An antibody Fv against a Gcp-like domain-containing protein

This site posed a problem of mixed chemistry: leucine-rich helices lay beside loops carrying both acidic and basic side chains. A binder had to cover greasy surface while finding partners for closely spaced charges of opposite sign. The target was a Gcp-like domain-containing protein from Candidatus Levybacteria, possibly just one domain of it. All structures and binding effects described here were predicted by computer, and none was measured in a laboratory.

Target sequence: MVRLTIDTTDSAQVMVGLCIDEKEDKIVQDVERGNSQKVLLLIDTLLKQNRLHPTEIDEVEVNSGPGSFTGIKVGVSLANALGFALNVPVNGGISAKPKYE

Starting Fv: VH: EVQLVESGGGLVQPGGSLRLSCAASGFTDDDHPMHWVRQAPGKGLEWVASIDMGDGVTYYADSVKGRFTISADTSKNTAYLQMNSLRAEDTAVYYCARNVWKLTDFQLEYENYWGQGTLVTVSS VL: DIQMTQSPSSLSASVGDRVTITCRASQDIYKRLAWYQQKPGKAPKLLIYSASTLQSGVPSRFSGSRSGTDFTLTISSLQPEDFATYYCQQKPLGTDAYTFGQGTKVEIK

Co-folded model of the target and the binder:
């Protein structure tokens, strides 16, 4: 089981993580301006560090909030786009919904 | 325009050595792993060795460990397979292969490339 | 270690037939299986990855499915150009190693 995790709810940092069966690996990066391109780059880096192709991701989890309004939009939108592109569930379903409160 | 080209195959005596090359050209991202896969005459595909072009980490099939060494020259986007202590059962067409991907907001581009192969014959 | 058992080893079929080839993993690999086609004298060609995702440029008569650890490649209506040997392939997690099935030769009567 390979689970990709994304957390962009903090305005000062981005976290991407992989859970590979029982092993976890993650990147946390301080950001001045987070956007989907920077998050995708971190995901690509994390996959390569773990000898994984994107096609080997089984599910996506994203922190839907609460937190930074802009950050939540970036993370949830990206996670849903990845779920569609990879044909995998997001937060256990078809898509995640943001929780701004 | 994107291609993999193997070279260095030939006839060699048992116990001998050969060095195969796989030159990659036309790739926009050169850090994806490169693989050697062989096929003995009339037989199936057998993975041989892989190298991560980004960090140089290598993997080998049990059948070749200790005899074969995969390496890379990243400035030439070329992988090599040094084959030592060759045996008759190493006779095969040797292919190089590479999977590449690009992940964007809305799509996965995933491509698989193979060379046309180079024949290695190990015979007295 | 994960073993891939591919069957049958060979089959004969007529143009227009539905052909199925199976590959069984010794452990749960979720959808992490690829199918390749190889014609005589040619390098292999990727048909399907992630169990059921059709590679760009591959005809829609090819499809893949998964039921637990059993994977199936289906050709809905066999064409003369589908005479080939088919291989399943799996990559162990966390490595760049590969494992191929033994292959299935499809002969057209």
């Amino acid at each position: 089981m390979v689970r990709l995790t994304i957390d962009t709810t903090d305005s000062a940092q981005v976290m991407v993580g992989l859970c590979i069966d029982e092993k976890e690996d993650k990147i946390v990066q301080d950001v001045e301006r987070g956007n989907s391109q920077k998050v995708l780059l971190l995901i690509d880096t994390l996959l390569k560090q773990n000898r994984l192709h994107p096609t080997e991701i089984d599910e996506v989890e994203v922190n839907s909030g609460p937190g930074s309004f802009t950050g939540i939009k970036v993370g949830v939108s990206l996670a849903n786009a990845l779920g569609f592109a990879l044909n995998v569930p997001v937060n256990g379903g078809i898509s995640a919904k943001p929780k701004y409160e | 325009e994107v291609q993999l080209v193997e070279s260095g195959g030939g006839l060699v005596q048992p116990g001998g050595s050969l060095r195969l090359s796989c030159a990659a050209s036309g790739f926009t991202d050169d850090d994806h792993p490169m693989h050697w896969v062989r096929q003995a005459p009339g037989k199936g595909l057998e993975w041989v060795a892989s190298i991560d072009m980004g960090d140089g980490v290598t993997y080998y099939a049990d059948s070749v460990k200790g005899r074969f060494t995969i390496s890379a020259d990243t400035s030439k986007n070329t992988a090599y397979l040094q084959m030592n202590s060759l045996r008759a059962e190493d006779t095969a067409v040797y292919y190089c292969a590479r999977n590449v991907w690009k992940l964007t907001d809305f799509q996965l581009e995933y491509e698989n490339y193979w060379g046309q192969g180079t024949l290695v014959t190990v015979s007295s | 270690d994960i073993q891939m058992t591919q069957s049958p080893s060979s089959l004969s079929a007529s143009v227009g037939d539905r052909v199925t080839i199976t590959c069984r993993a010794s452990q749960d690999i979720y959808k992490r299986l690829a199918w390749y086609q190889q014609k005589p004298g040619k390098a292999p060609k990727l048909l399907i990855y992630s169990a059921s995702t059709l590679q760009s440029g591959v005809p829609s008569r090819f499809s893949g499915s998964r039921s637990g650890t059993d994977f199936t490649l289906t050709i809905s209506s066999l064409q003369p150009e589908d005479f080939a040997t088919y291989y399943c392939q799996q990559k162990p997690l966390g490595t760049d190693a590969y494992t191929f099935g033994q292959g299935t030769k499809v002969e057209i009567k």

Binder residues are marked HC (heavy chain) or LC (light chain), and unmarked residues belong to the target. Numbering runs sequentially along each chain rather than following an antibody scheme. Each mutant was built on the running best, initially the starting Fv, and compared with it.

Mutant 1. HC D29M and D55G replaced aspartates that formed salt bridges with Lys48 and Arg51. HC D105T changed a CDR-H3 residue lying loosely against the helices, and LC Y49R a framework contact with Thr55. The mutant was a poorer predicted binder. HC Thr105 settled against Leu40 and Leu78, and LC Arg49 still met Thr55, but both salt bridges were gone, which probably outweighed the added nonpolar contact.

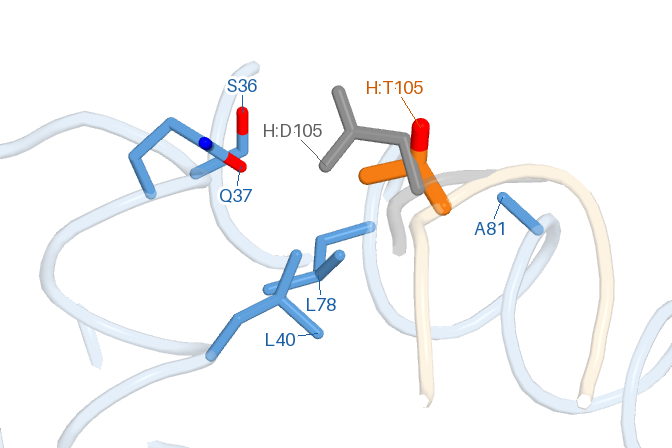
HC D105T near Ser36, Leu40 and Leu78, with the old side chain in gray, the new one in orange and target residues in blue. Each close-up shows one of several predicted models, with close polar atoms joined by dashes; some don't hold up in repeat predictions, and the text doesn't count them.

Mutant 2. HC D29L removed a partner of Lys48, and LC S50T altered a residue grazing Thr55. In CDR-H3, HC W101Y and L108A shrank side chains that rested on Pro54 and, respectively, on His53 and Leu86. The modelled interface deteriorated sharply. No reliable binding arrangement emerged, so the cause was uncertain, though reducing both neighbours of Pro54 may have contributed.

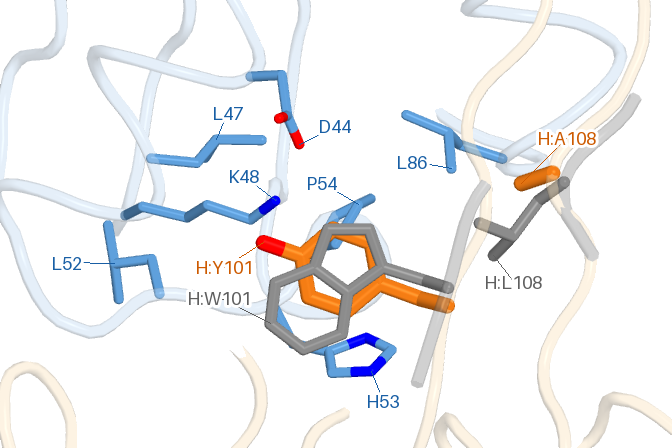
HC W101Y and L108A with His53, Pro54 and Leu86.

Mutant 3. HC W101G alone deleted the indole ring that covered His53 and Pro54. This was predicted to be harmful. Glycine hardly reached either residue, HC Leu103 left Leu40 for Pro54 and Leu86, and HC Tyr110 lost its hydrogen bond to His53. The tryptophan seemed both to supply contact surface and to hold the rest of CDR-H3 in place.

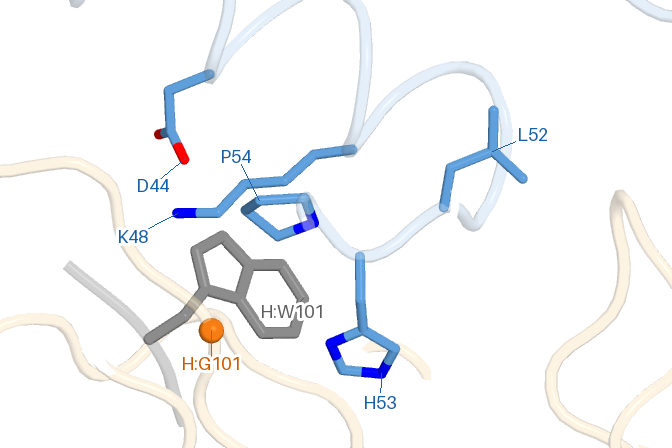
HC W101G beside His53 and Pro54.

Mutant 4. LC L93M exchanged the CDR-L3 leucine that touched Val2 and Glu56 for a longer, unbranched side chain. The result was a much poorer predicted binder. Methionine kept Val2 and reached Ile20 and Leu52 instead of Glu56, while LC Lys31 gained a hydrogen bond to the Ile57 backbone. These contacts did not explain so large a loss, although leucine's compact shape may have fitted better.

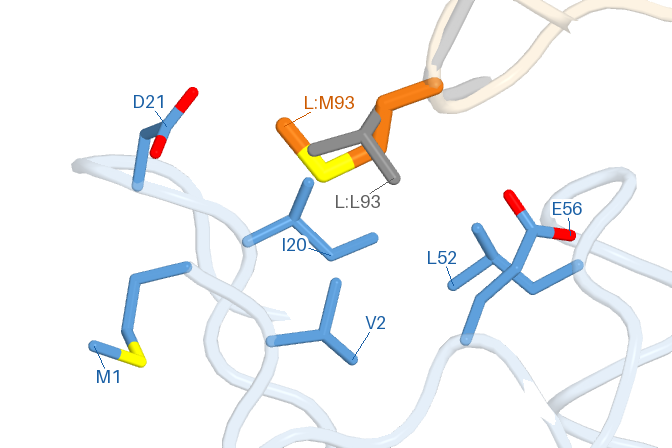
LC L93M among Val2, Ile20, Leu52 and Glu56.

Mutant 5. HC D105E added one methylene to the aspartate that only skimmed Ser36, Gln37 and nearby nonpolar residues, including Leu40 and Leu78. The modelled interface improved, and this mutant became the running best. Glutamate lay against helical Ser36 and hydrogen-bonded to it, suggesting that the carboxylate had needed more reach. In this model, HC Trp101 also touched Lys48 and hydrogen-bonded to Asp44.

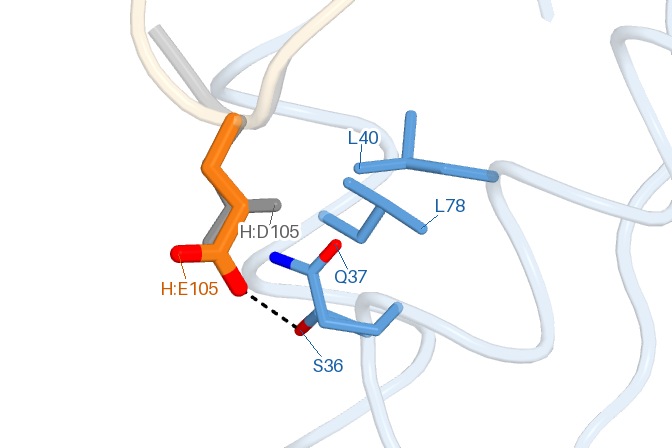
HC D105E with Ser36, Gln37, Leu40 and Leu78.

Mutant 6. HC W101Y put a smaller aromatic in place of the tryptophan that now spanned Asp44, Lys48, His53 and Pro54. Predicted binding weakened. Tyrosine retained His53 and Pro54 but neither touched Lys48 nor bonded to Asp44. The indole's broad face and ring NH apparently linked helix and loop in a way that a phenol could not.

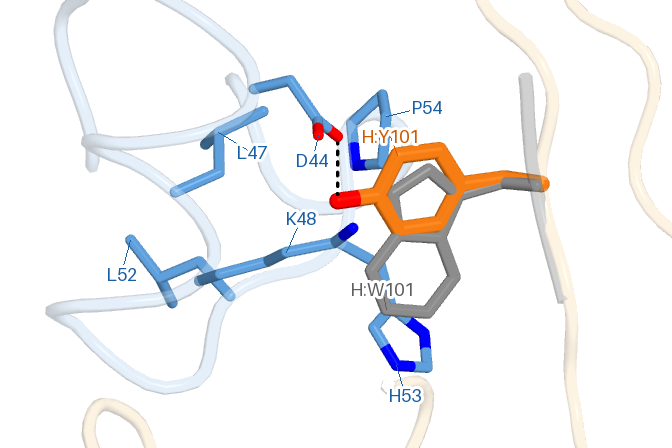
HC W101Y with Asp44, Lys48, His53 and Pro54.

Mutant 7. HC D55T neutralized a partner of Arg51, and HC N99Q lengthened a residue against His53. LC Y30H and Y49Q replaced tyrosines resting on Asp58 and Thr55. Together they were predicted to be harmful. Both glutamines kept their contacts, and HC Thr55 and HC Tyr59 hydrogen-bonded to Arg51, but LC His30 only brushed Met1 and Asp58. The lost charge pair and looser ring contact were both plausible causes.

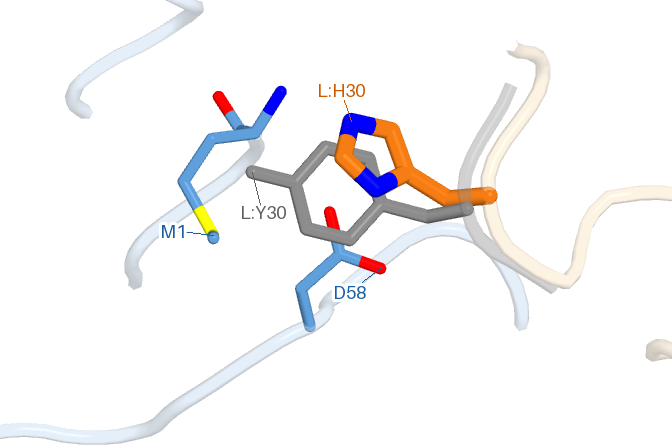
LC Y30H near Met1 and Asp58.

Mutant 8. HC D29Q removed a charge that paired with Lys48 but also sat near the like-charged Asp44. HC W101K replaced the indole spanning helix and loop, HC Q107M changed a marginal neighbour of Ala85, and LC Y30F took the hydroxyl off the ring against Asp58. The mutant was a far poorer predicted binder, and could not be placed reliably on the target. Losing the tryptophan, already costly on its own, was a likely contributor.

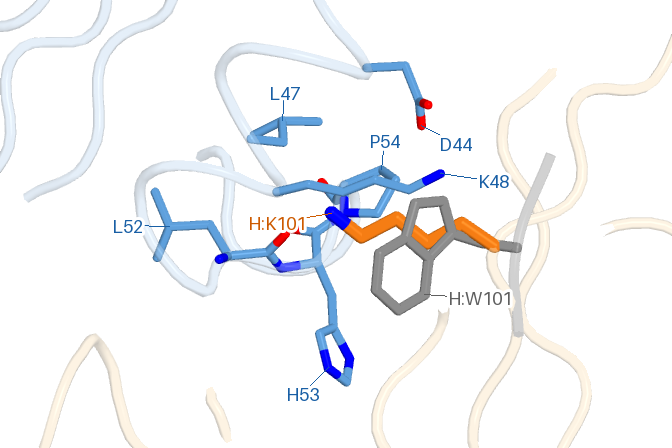
HC W101K, overlaid on the earlier design's pose, with Asp44, Lys48, His53 and Pro54.

Mutant 9. HC W101Y was combined with HC L103V, at a contact with Leu40 and Leu82, and HC Y110L, at the tyrosine that touched Thr55 and hydrogen-bonded to His53. LC K91V replaced a lysine that met His53, paired with Glu56 and bonded to the Arg51 backbone. The modelled interface deteriorated severely, leaving no trustworthy geometry to inspect. Changing so many partners of His53 at once may have undermined the centre of the site.

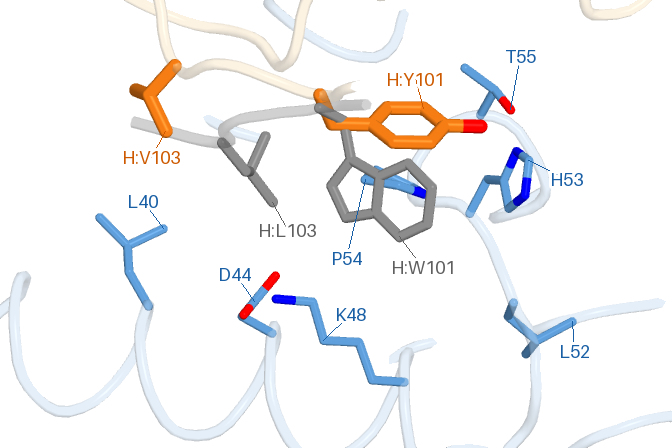
HC W101Y and L103V, superimposed on the earlier design's pose, with Leu40, His53 and Pro54.

Mutant 10. HC N99T and L108I made modest changes to residues touching His53, and Pro54 and Leu86, respectively. HC T104R altered a residue at the fringe of Leu40 and Leu82, and LC Y98F one without a lasting target contact. The set was predicted to be harmless but offered no gain, and was not carried forward. HC Thr99 kept His53, HC Ile108 added Ala85 to the leucine's contacts, and HC Arg104 stayed peripheral. Similar shapes and changes at the margin seemed to be tolerated.

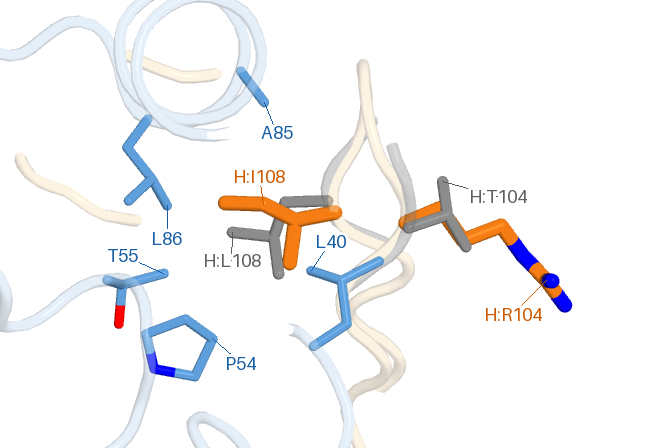
HC L108I and T104R with Leu40, Pro54, Ala85 and Leu86.

Mutant 11. HC Y110F removed just the hydroxyl from the ring that lay against His53 and Thr55 and hydrogen-bonded to the histidine. The modelled interface deteriorated. Phenylalanine stayed on Thr55 but lost both the bond and the ring contact with His53. In this background, the hydroxyl may have kept the ring against the histidine.

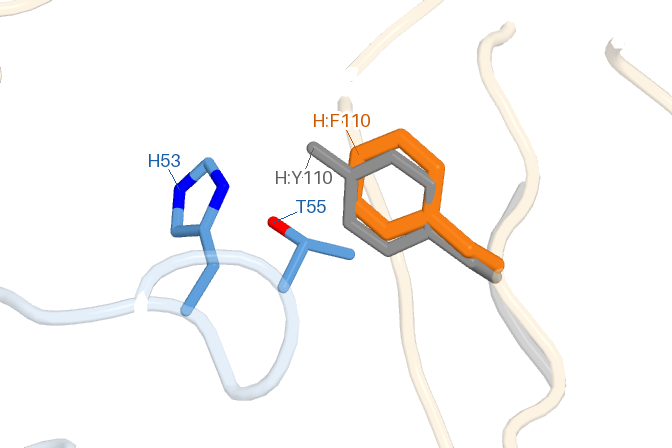
HC Y110F beside His53 and Thr55.

Mutant 12. HC F106H changed a residue grazing Ala85, HC L108F enlarged the contact with Pro54 and Leu86, and HC Y110A removed the ring at His53 and Thr55. LC R32L replaced an arginine that touched Glu56 and paired with Asp58. Predicted binding fell steeply, and the complex was too uncertain to interpret. Crowding at Pro54, a gap at His53 and the lost charge were all possible explanations.

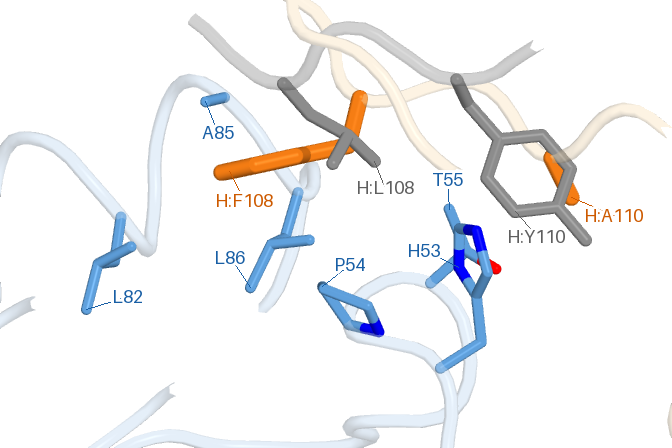
HC L108F and Y110A with His53, Pro54, Thr55 and Leu86.

Mutant 13. HC L108V shortened the side chain on Pro54 and Leu86, while HC Y110W enlarged the one on His53 and Thr55. LC Y30G removed the ring against Asp58, and LC L93Y introduced one at Val2. The combination was predicted to be very harmful. HC Val108 kept its partners, but HC Trp110 held only His53, LC Gly30 made no steady contact, and LC Arg32 lost its salt bridge to Asp58. LC Tyr93 moved to Ile20, Asp21 and Leu52, a shift resembling methionine's, again hinting that longer side chains fitted poorly there.

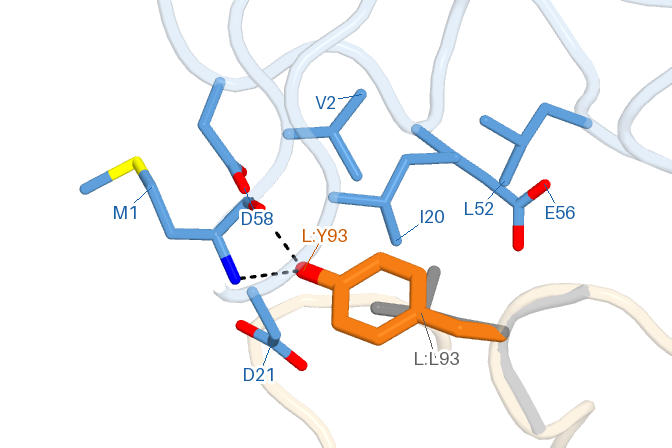
LC L93Y with Val2, Ile20, Asp21 and Leu52.

Mutant 14. HC Y110F, at His53 and Thr55, was joined by HC Q107G, at the edge of Ala85, and HC N112T, which had no steady target contact. LC D96Y replaced a CDR-L3 aspartate that lay against Arg51 without forming a salt bridge. This was a better predicted binder, and it became the running best with all four mutations. HC Phe110 now touched both His53 and Thr55, LC Tyr96 lay against Arg51, and HC Tyr59 hydrogen-bonded to that arginine. An aromatic face can suit a guanidinium group, but no mutation could be credited individually. Since HC Y110F alone had been unfavorable, its companions presumably offset or removed its cost.

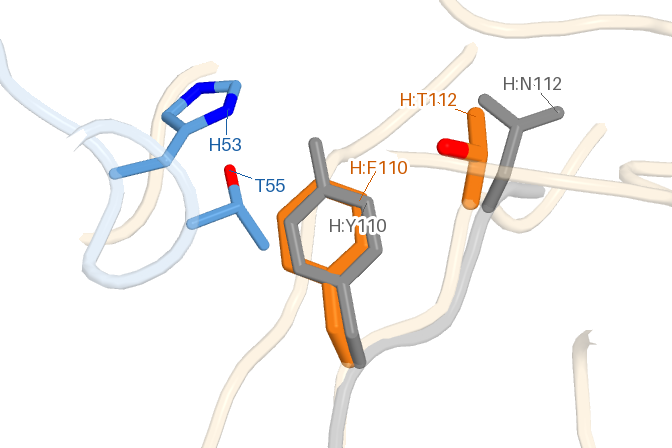
HC Y110F and N112T, with His53 and Thr55 of the target.

Mutant 15. HC D55L and LC Y96V replaced an acid and a ring that both engaged Arg51. HC F110T changed the ring on His53 and Thr55, and LC S50G removed a serine now hydrogen-bonded to the Thr55 backbone. The modelled interface deteriorated greatly. HC Thr110 bonded to His53 but left Thr55, as did LC Gly50. HC Leu55 touched Gln49 instead of Arg51, which LC Val96 scarcely reached. A new bond to His53 apparently could not make up for the weaker hold on Arg51 and Thr55.

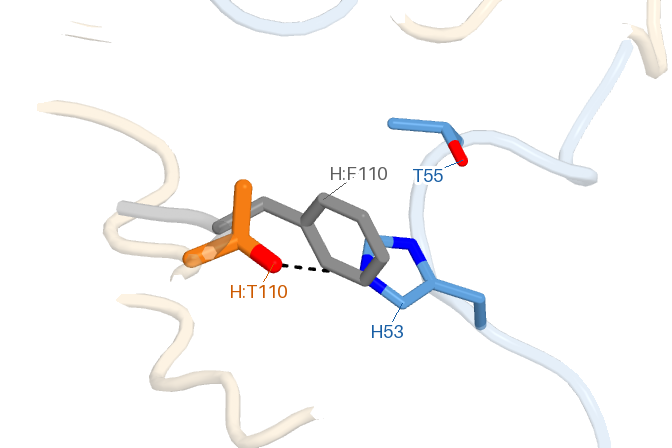
HC F110T next to His53 and Thr55.

Mutant 16. HC D52G removed a salt bridge to Arg51. HC N99F, HC W101F and LC Y96F placed phenylalanines at the His53 contact, the position spanning helix and loop, and the Arg51 contact, respectively. A much poorer predicted binder resulted. HC Phe101 stayed on the loop but lost Asp44 and Lys48, and HC Phe99 hardly met His53. LC Phe96 reached both Arg51 and His53, while HC Phe110 lost His53 and Thr55. The rings may have competed for space, compounding the missing polar bonds.

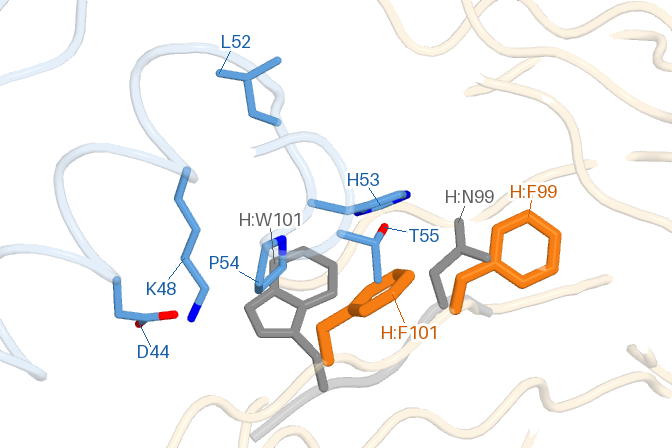
HC W101F and N99F with Asp44, Lys48, His53 and Thr55.

Mutant 17. HC D29W replaced a partner of Lys48, and HC Y59W the tyrosine bonded to Arg51. LC R32K changed a contact with Glu56, and LC S50L the serine bonded to the Thr55 backbone. These mutations were predicted to be strongly harmful. LC Lys32 bonded to the Glu56 backbone and paired with Asp58, and LC Leu50 touched Thr55 and Leu86. However, HC Trp29 found no steady partner, HC Trp59 merely rested on Arg51, and HC Leu103 left Leu82. Trading directional polar bonds for bulk probably cost more than the lysine recovered.

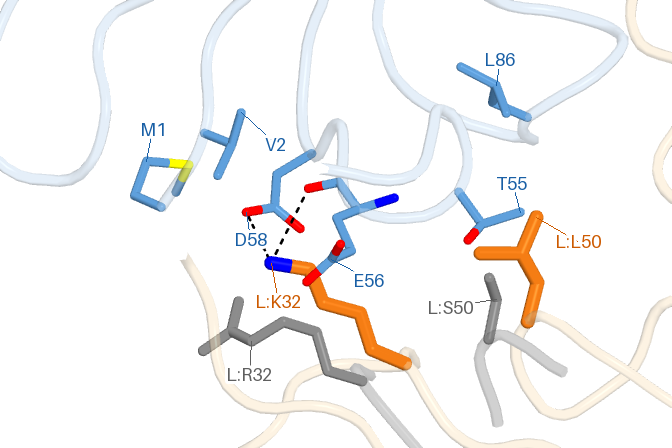
LC R32K and S50L with Thr55, Glu56, Asp58 and Leu86.

The best design overall was mutant 14, carrying HC D105E, Q107G, Y110F and N112T, and LC D96Y. It was a better predicted binder than the starting Fv, and its interface was modelled with confidence.

Final Fv: VH: EVQLVESGGGLVQPGGSLRLSCAASGFTDDDHPMHWVRQAPGKGLEWVASIDMGDGVTYYADSVKGRFTISADTSKNTAYLQMNSLRAEDTAVYYCARNVWKLTEFGLEFETYWGQGTLVTVSS VL: DIQMTQSPSSLSASVGDRVTITCRASQDIYKRLAWYQQKPGKAPKLLIYSASTLQSGVPSRFSGSRSGTDFTLTISSLQPEDFATYYCQQKPLGTYAYTFGQGTKVEIK

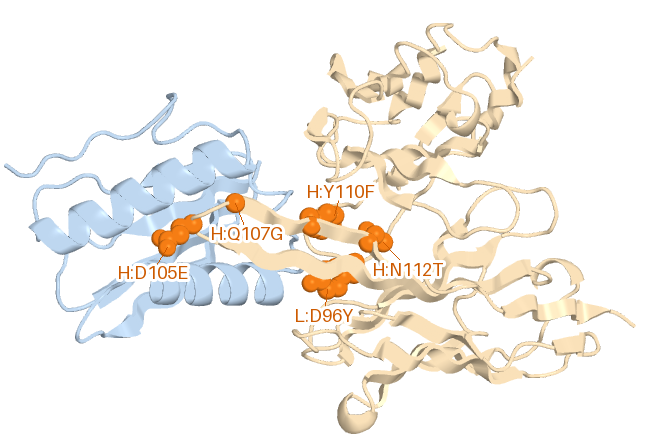
The final complex, with the target in pale blue, the binder in pale orange and side chains that differ from the start as orange spheres.

The predictions favored a binder centred on the loop from Arg51 to Glu56. The clearest preferences, from single mutations, were tryptophan at HC 101 to span Asp44, Lys48, His53 and Pro54, glutamate over aspartate at HC 105 to reach Ser36, and leucine over methionine at LC 93 beside Val2. HC 110 suited a ring that covered both His53 and Thr55, with phenylalanine favored only alongside other mutations.

The remaining evidence came from combined mutations and modelled contacts, and was less certain. It favored aspartates at HC 29 and 31 for Lys48, and at HC 52 and 55 for Arg51, with tyrosines at HC 59 and LC 96 around that arginine. On the acidic side, the best design kept LC Lys91 paired with Glu56, LC Arg32 beside it and LC Tyr30 against Asp58, while LC Ser50 bonded to the Thr55 backbone. Branched aliphatic side chains at HC 103 and 108 covered Leu40, Leu82, Pro54 and Leu86. The predictions argued against shrinking HC Trp101, lengthening LC Leu93, crowding His53 with extra rings, or giving up salt bridges for nonpolar contact.